Student: The target is toxin ParE1/3/4 from Alphaproteobacteria: MKIRRLPQAIRDVDDIWLYIARHDPDAATRLVERLVSSVARLADYSESGPARPEIGAGARSVTVGNYLVLYRVERDSVDIVRVVHGAQDSLGLLP

The starting minibinder is: RSVLEMSIYELAELILEEALDELEGVDDPDEIREILKDVFAEVGEEAAEEVEDPEERRLVRAKFRHAEIYLASFPAYSDDFEELLERVRASR

Backbone model:
């Protein structure tokens, strides 16, 4: 199953990266590597993340450090919809 | 325009344009990844050398590392790579 990153998720990761990298570029790199690794596993384990129906139909999540990766399993892909800080209110994050 | 103001898509497209000759005839995903890794490192060092502020220079290097991880994770993001490569080849 393929991984597709939606535009907002790409922007989310870029924003998170910049936030960290201004103070610690090596920590920012390590976080992005962890995000990529965790997301890559979803290609084989797409239903491993808990269902999150309060966020939207078919929504699931996985946690990476202090961040929550929100995704949806589609017919031929796992769509990464958002990446948010774990304390962030998740209401209305999915399209 | 500053490298830090570019999106990671824009930066990845620039790297693909730089690497087109080396990627010609290359089909092995692992070999493609190694070529792109080398090009990211080379272009990243050239961009960092143009920056006087040591803190900003570190950030420029980290930006290229971020884009490399995004693009050069090719097996995990093959749709993104194919889309970018098609766009770059079309723009010759």
């Amino acid at each position: 199953m393929k991984i597709r990153r939606l535009p907002q998720a790409i922007r989310d990761v870029d924003d998170i990266w910049l936030y960290i990298a201004r103070h610690d570029p090596d920590a920012a790199t390590r976080l992005v590597e962890r995000l990529v690794s965790s997301v890559a596993r979803l290609a084989d384990y797409s239903e491993s993340g808990p269902a999150r129906p309060e966020i939207g139909a078919g929504a699931r999540s996985v946690t990476v450090g202090n961040y929550l990766v929100l995704y949806r399993v589609e017919r031929d892909s796992v769509d990464i919809v958002r990446v948010v800080h774990g304390a962030q209110d998740s209401l209305g994050l999915l399209p | 325009r500053s490298v830090l103001e570019m999106s990671i898509y824009e930066l990845a497209e620039l790297i693909l344009e730089e690497a087109l000759d080396e990627l010609e005839g290359v089909d092995d995903p692992d070999e493609i990844r190694e070529i792109l890794k080398d090009v990211f490192a080379e272009v990243g060092e050239e961009a960092a050398e143009e920056v006087e502020d040591p803190e900003e220079r570190r950030l420029v290097r980290a930006k290229f590392r971020h884009a490399e991880i995004y693009l050069a994770s090719f097996p995990a993001y093959s749709d993104d790579f194919e889309e970018l490569l098609e766009r770059v080849r079309a723009s010759r």

All structures and binding effects here are computed predictions, not measurements.

In the first round, does tyrosine in place of the binder's His66 improve recognition of the target?

Tutor: Yes, predicted recognition improves. On the binder's third helix, histidine rests against target Trp17 and Val32. Tyrosine keeps these contacts, reaches target Val13 and Asp14, and hydrogen-bonds to the Asp14 backbone. Its longer, hydroxyl-tipped side chain probably fills the site better. Tyr66 joins the current lead.

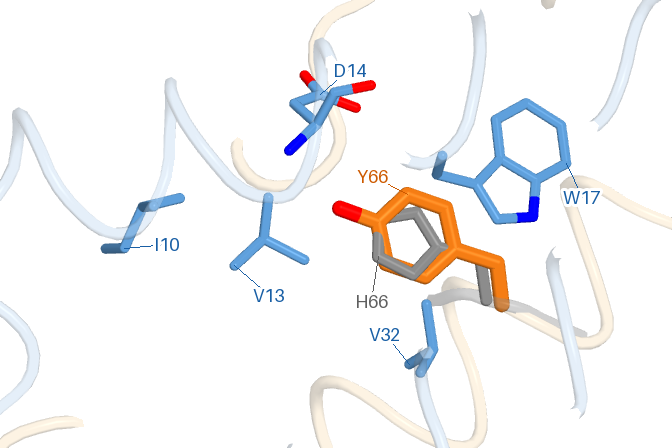
Tyrosine (orange) in place of binder His66 (gray), with target Ile10, Val13, Asp14, Trp17 and Val32 in blue. The close-ups each come from a single predicted structure, whose polar contacts are dashed; the text counts only contacts that most of the models share.

Student: What affinity change is expected from asparagine in place of binder Lys63?

Tutor: A predicted decrease. Either residue touches target Trp17, and binder Arg65 even gains a salt bridge to target Glu33, so the contacts offer no clear cause. Lysine's length and positive charge may suit the tryptophan ring better. Lys63 stays.

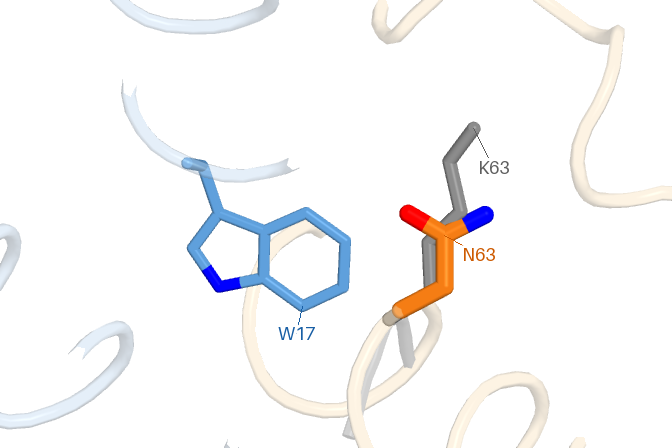
Asparagine in place of binder Lys63, with target Trp17.

Student: Take lysine in place of binder Tyr66, with glutamate in place of Asp79. Stronger binder, weaker binder, or no change?

Tutor: A much weaker binder, as modelled. Lysine forms a salt bridge with target Asp14 but gives up the backbone hydrogen bond and the contact with target Val13. On the binder's fourth helix, glutamate loses aspartate's salt bridge to target Lys2. Either substitution could be costly, and neither is kept.

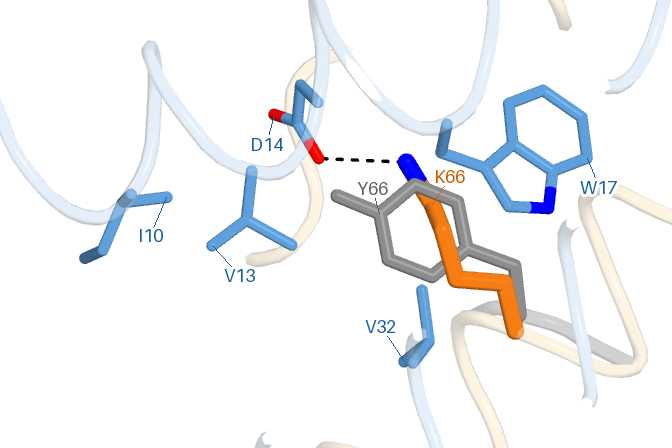
Lysine in place of binder Tyr66, with target Val13, Asp14, Trp17 and Val32.

Student: Does asparagine in place of binder Ile69, with tryptophan in place of Asp80, strengthen binding?

Tutor: No, predicted binding gets weaker. Isoleucine lies against target Glu33, whereas asparagine finds no lasting partner. Tryptophan reaches target Ile10, where aspartate only grazes the nearby strand, but binder Tyr66 loses its packing against target Val13 and Asp14. The effects cannot be separated, and both substitutions are dropped.

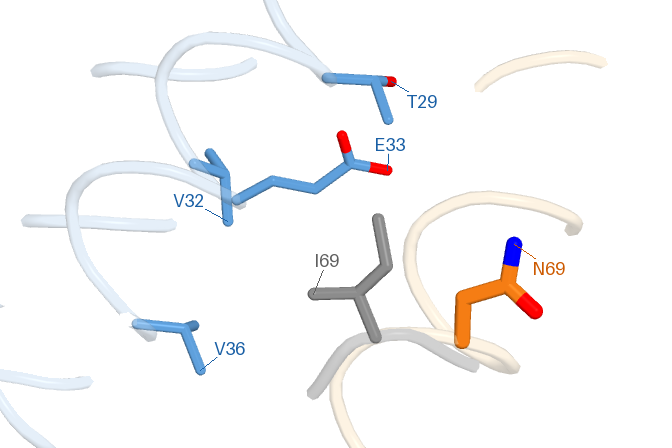
Asparagine in place of binder Ile69, with target Thr29, Val32, Glu33 and Val36.

Student: Tell me whether arginine in place of binder Ile69, with glutamate in place of Asp80, improves affinity.

Tutor: No, computed affinity is about steady. Arginine makes a salt bridge with target Glu33, as glutamate does with target Arg5. However, the binder shifts, and its Tyr66 no longer nestles against target Val13 and Asp14. Gains and losses may cancel. The current lead stands.

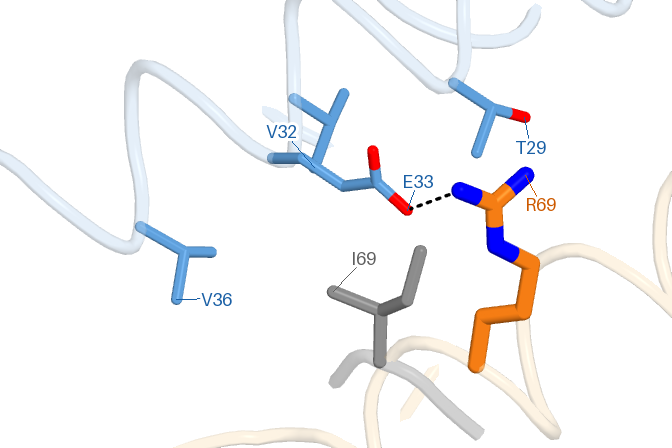
Arginine in place of binder Ile69, with target Thr29, Val32, Glu33 and Val36.

Student: Does isoleucine in place of binder Tyr66 confer improved recognition?

Tutor: No, modelled recognition worsens. Isoleucine holds on to target Trp17 and Val32 and adds Thr29, but loses Val13 and Asp14, hydrogen bond included. It seems too short to span the site, and it has no hydroxyl to offer. Tyrosine remains.

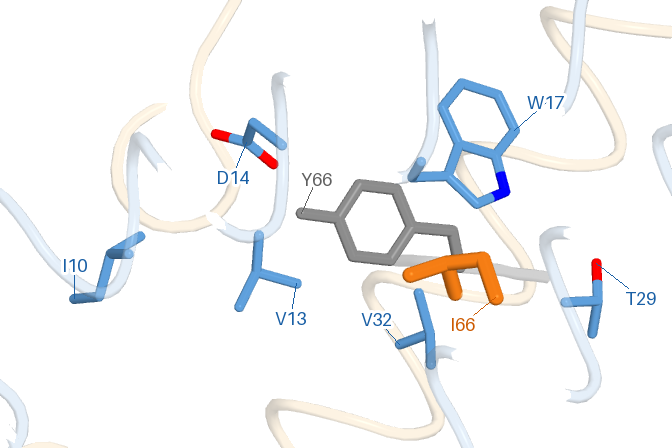
Isoleucine in place of binder Tyr66, with target Val13, Asp14, Trp17, Thr29 and Val32.

Student: What is the expected affinity change for methionine in place of binder Ala62?

Tutor: A decrease is expected. Alanine, on the third helix, touches target Trp17, and methionine extends to target Pro25 as well. That added contact doesn't explain the decline, though confining a long, flexible side chain may cost more than it returns. Ala62 is retained.

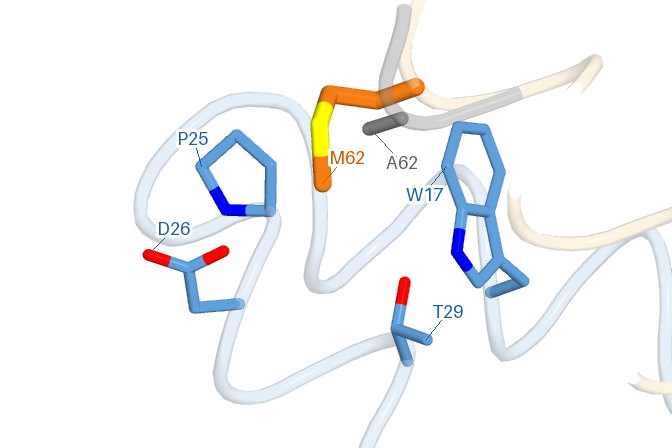
Methionine in place of binder Ala62, with target Trp17, Pro25, Asp26 and Thr29.

Student: Where does arginine in place of binder Ile8 belong: stronger, weaker, or unchanged?

Tutor: Weaker, by prediction, so it is discarded. This first-helix isoleucine leans on target Asp14 and hydrogen-bonds to it through the backbone. Arginine keeps that bond and trades the packing for a salt bridge, but brings its positive charge near target Arg5. Repulsion may be why the binder shifts and its Tyr66 loses target Val13.

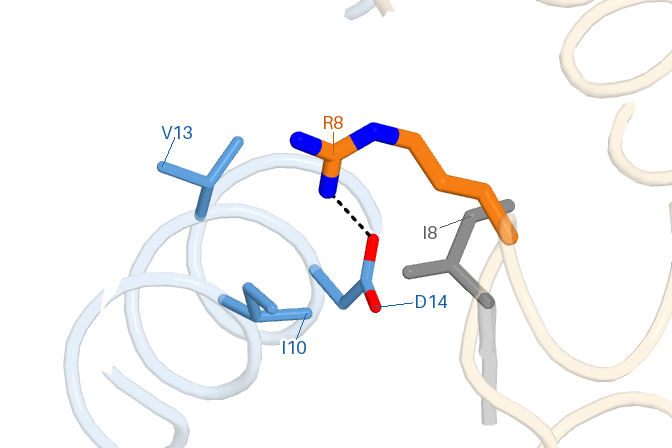
Arginine in place of binder Ile8, with target Ile10, Val13 and Asp14.

Student: Is binding strengthened by lysine in place of binder Tyr66 together with threonine in place of Ile69?

Tutor: No, predicted binding gets far weaker. The binder has no reliable placement on the target, so new contacts cannot be described. Removing both the tyrosine ring and the isoleucine beside target Glu33 plausibly strips away too much of the third helix's gripping surface. Neither substitution carries forward.

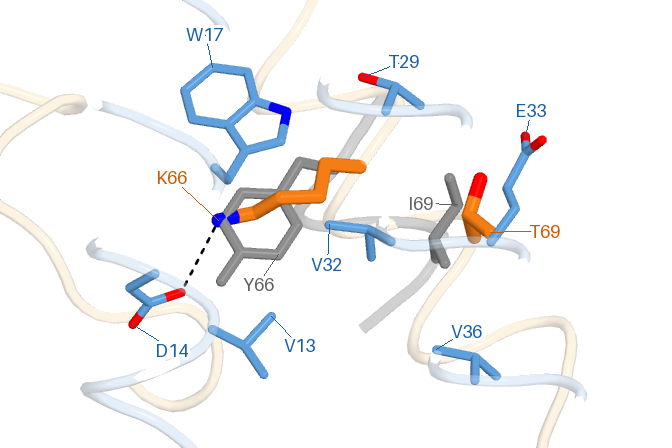
Lysine in place of binder Tyr66 and threonine in place of Ile69, with target Asp14, Trp17, Val32, Glu33 and Val36.

Student: Can you tell me whether glutamate in place of binder Asp80, on its own, improves affinity?

Tutor: No, expected affinity is essentially steady. Aspartate only brushes the target strand, while the longer glutamate lies against target Arg4 and Arg5, forming a salt bridge with the latter and a hydrogen bond to its backbone. Such polar contacts may merely repay the cost of shedding water. Asp80 stays.

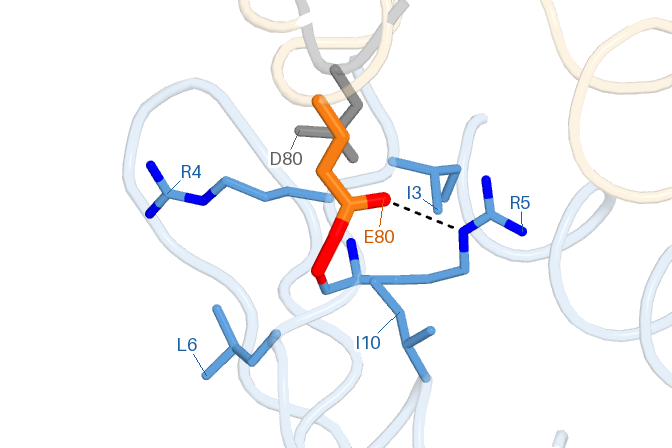
Glutamate in place of binder Asp80, with target Ile3, Arg4 and Arg5.

Student: Does leucine in place of binder Phe74, with aspartate in place of Tyr77, improve recognition?

Tutor: Yes, computed recognition improves. Leucine, like phenylalanine, scarcely reaches target Arg5, and loop position 77 has no persistent contact before or after. Binder Ile69 gains contact with target Val36, so the benefit may be an indirect settling of the third helix. Neither substitution can be credited alone, and both enter the current lead.

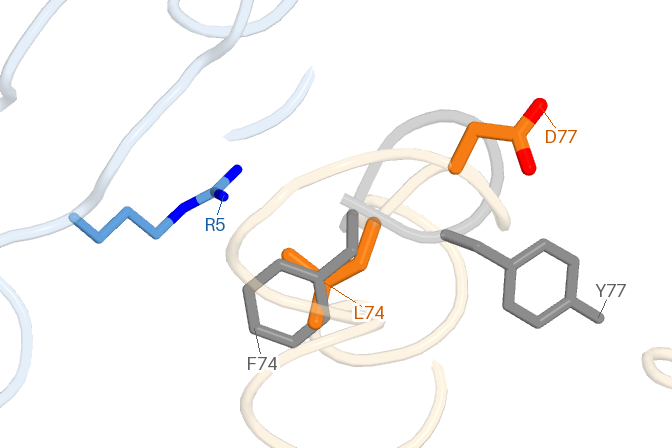
Leucine in place of binder Phe74 and aspartate in place of Tyr77, with target Arg5.

Student: How is affinity expected to change with phenylalanine in place of binder Tyr66?

Tutor: It is predicted to decrease. The ring still meets target Val13, Asp14, Trp17 and Val32, but the current lead's hydrogen bonds to the backbone and side chain of Asp14 vanish. Since phenylalanine lacks only the hydroxyl, this suggests that the group matters beyond the ring's packing. Tyr66 is kept.

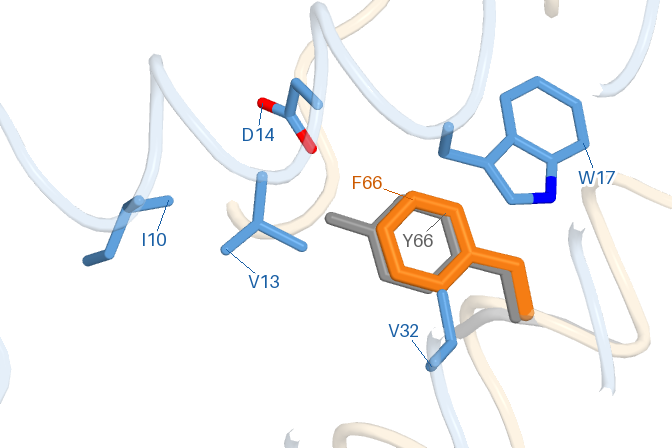
Phenylalanine in place of binder Tyr66, with target Val13, Asp14, Trp17 and Val32.

Student: Sort tryptophan in place of binder Arg58: stronger binder, weaker binder, or no change.

Tutor: A far weaker binder in the predictions. Both side chains touch target Pro25, but farther along the helix, binder Tyr66 loses its bond to the target's Asp14 backbone, and binder Ile69 parts from target Val32 and Val36. The bulky ring may disturb how the helix sits. It is left out.

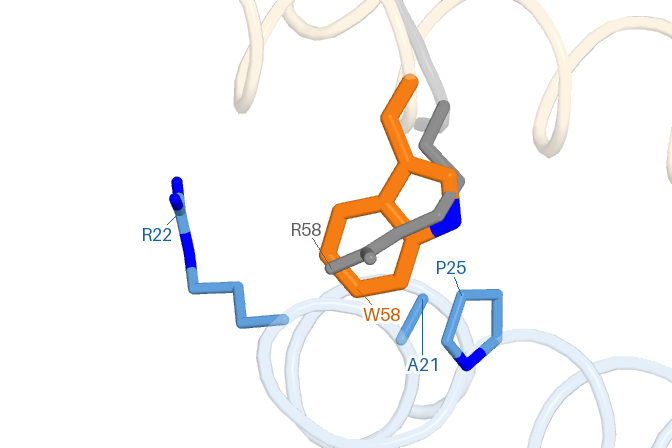
Tryptophan in place of binder Arg58, with target Ala21, Arg22 and Pro25.

Student: Does valine in place of binder Ile8 strengthen binding?

Tutor: Yes, it strengthens modelled binding. Valine has the same packing and backbone hydrogen bond with target Asp14 as isoleucine, so the contacts don't reveal why. A slightly smaller nonpolar side chain may simply fit more easily. Val8 becomes part of the current lead.

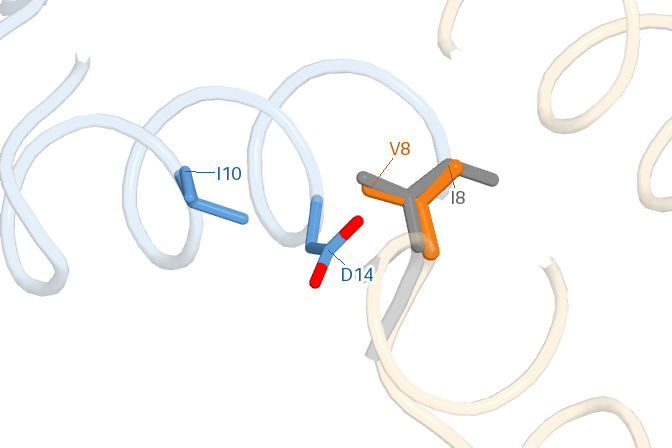
Valine in place of binder Ile8, with target Ile10 and Asp14.

Student: Tell me whether affinity improves with threonine in place of binder Val8 and methionine in place of Ala62.

Tutor: No, predicted affinity drops sharply. Threonine, shaped like valine but polar, exchanges packing against target Asp14 for another hydrogen bond. Methionine presses on target Trp17 and Pro25, which alanine now only skims, and binder Ile69 loses target Val32. Methionine is already unfavorable alone in an earlier round, so threonine's share is uncertain. Both are set aside.

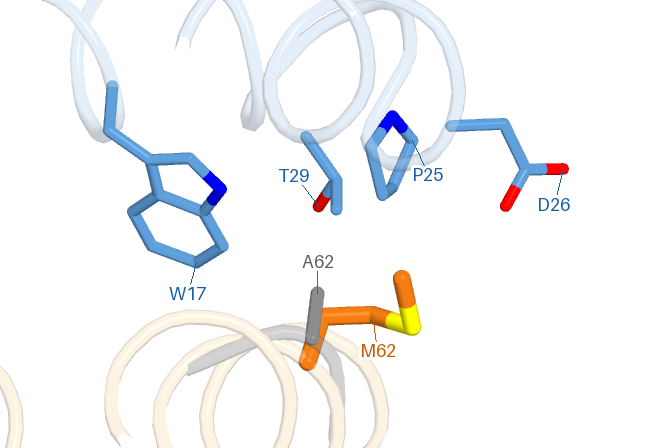
Methionine in place of binder Ala62, with target Trp17, Pro25, Asp26 and Thr29.

Student: Does lysine in place of binder Arg58, with valine in place of Pro75, confer improved recognition?

Tutor: Yes, recognition is predicted to improve. Neither position holds a lasting target contact in the current lead or the variant, so direct contacts give no explanation. Replacing proline, which lacks a backbone hydrogen-bond donor, might steady the third helix, but lysine could contribute too. Both carry forward.

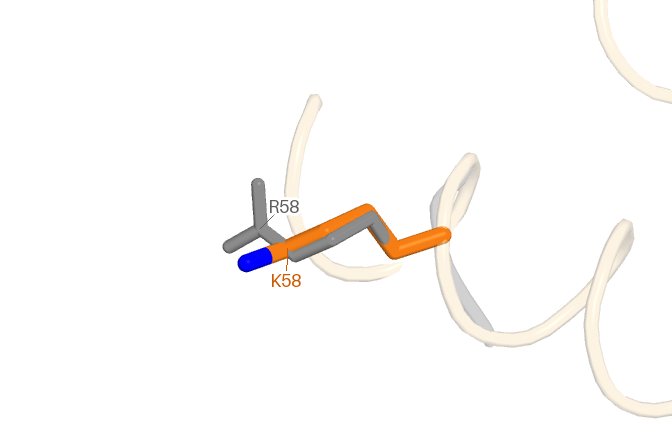
Lysine in place of binder Arg58, with no target residue near enough to be drawn.

Student: What affinity change should we expect from valine in place of binder Tyr66?

Tutor: A large computed decrease. Valine still touches target Trp17 and Val32 but loses Val13 and every interaction with Asp14. Binder Leu59, Ile69 and Ser73 also lose contacts. As with isoleucine here, a short, branched side chain appears unable to bridge the two target helices. Tyrosine stays.

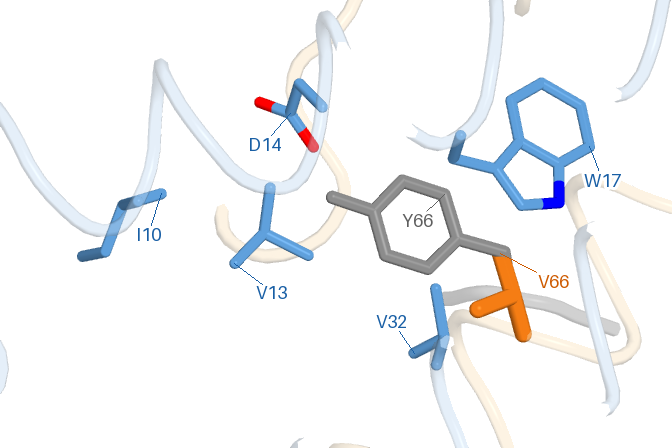
Valine in place of binder Tyr66, with target Val13, Asp14, Trp17 and Val32.

Student: Consider alanine in place of binder Ile69, with serine in place of Tyr70. Stronger, weaker, or no change?

Tutor: Much weaker, as predicted. Isoleucine covers target Val32, Glu33 and Val36, and alanine keeps hold of none of them. Serine loses tyrosine's faint contact with target Arg5 and Ile10. Lost nonpolar packing is a likely cause, though this round isolates neither substitution. The current lead is unchanged.

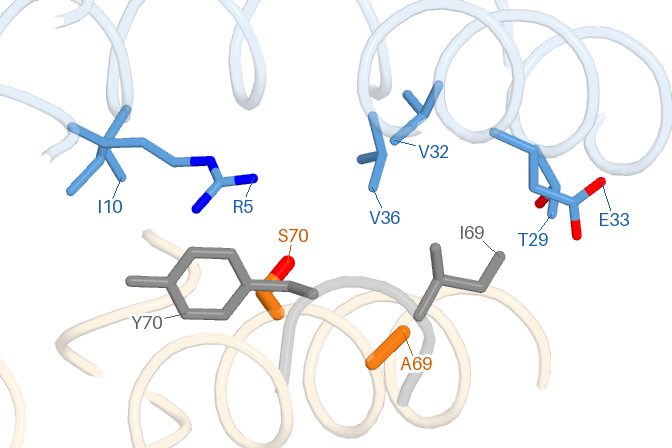
Alanine in place of binder Ile69 and serine in place of Tyr70, with target Arg5, Ile10, Val32, Glu33 and Val36.

Student: Which design is best overall?

Tutor: The current lead, which carries Val8, Lys58, Tyr66, Leu74, Val75 and Asp77. It is predicted to bind far better than the starting design, and its interface is modelled with confidence.

Its sequence is: RSVLEMSVYELAELILEEALDELEGVDDPDEIREILKDVFAEVGEEAAEEVEDPEERKLVRAKFRYAEIYLASLVADSDDFEELLERVRASR

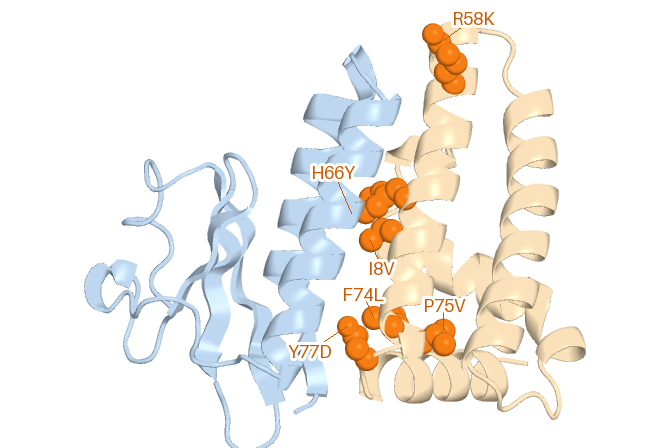
The whole final complex, with the target pale blue, the binder pale orange and the side chains that differ from the start as orange spheres.

Student: What does this target want from a binder?

Tutor: The predictions favor a helix laid across the target's two helices and anchored by tyrosine at binder position 66. Its ring meets target Val13, Trp17 and Val32 while its hydroxyl bonds to target Asp14. They also favor nonpolar isoleucine at 69 against target Val32 and Val36, compact valine at 8 beside target Asp14, small alanine at 62, and lysine over asparagine at 63, against target Trp17.

Around that core, binder Leu59 rests on target Trp17 and Ala21, binder Arg65 pairs with target Glu33, and binder Ser73, Leu74, Asp77 and Asp79 meet the target strand from Lys2 to Arg5. The binder's Leu74 with Asp77, and Lys58 with Val75, are supported only as pairs.

In the binder, the predictions argue against removing the ring or hydroxyl at 66, tryptophan at 58, methionine at 62, arginine at 8, and probably a smaller residue at 69. New salt bridges bring no predicted gain in these rounds, so preserving the fit around binder Tyr66 and Ile69 comes first.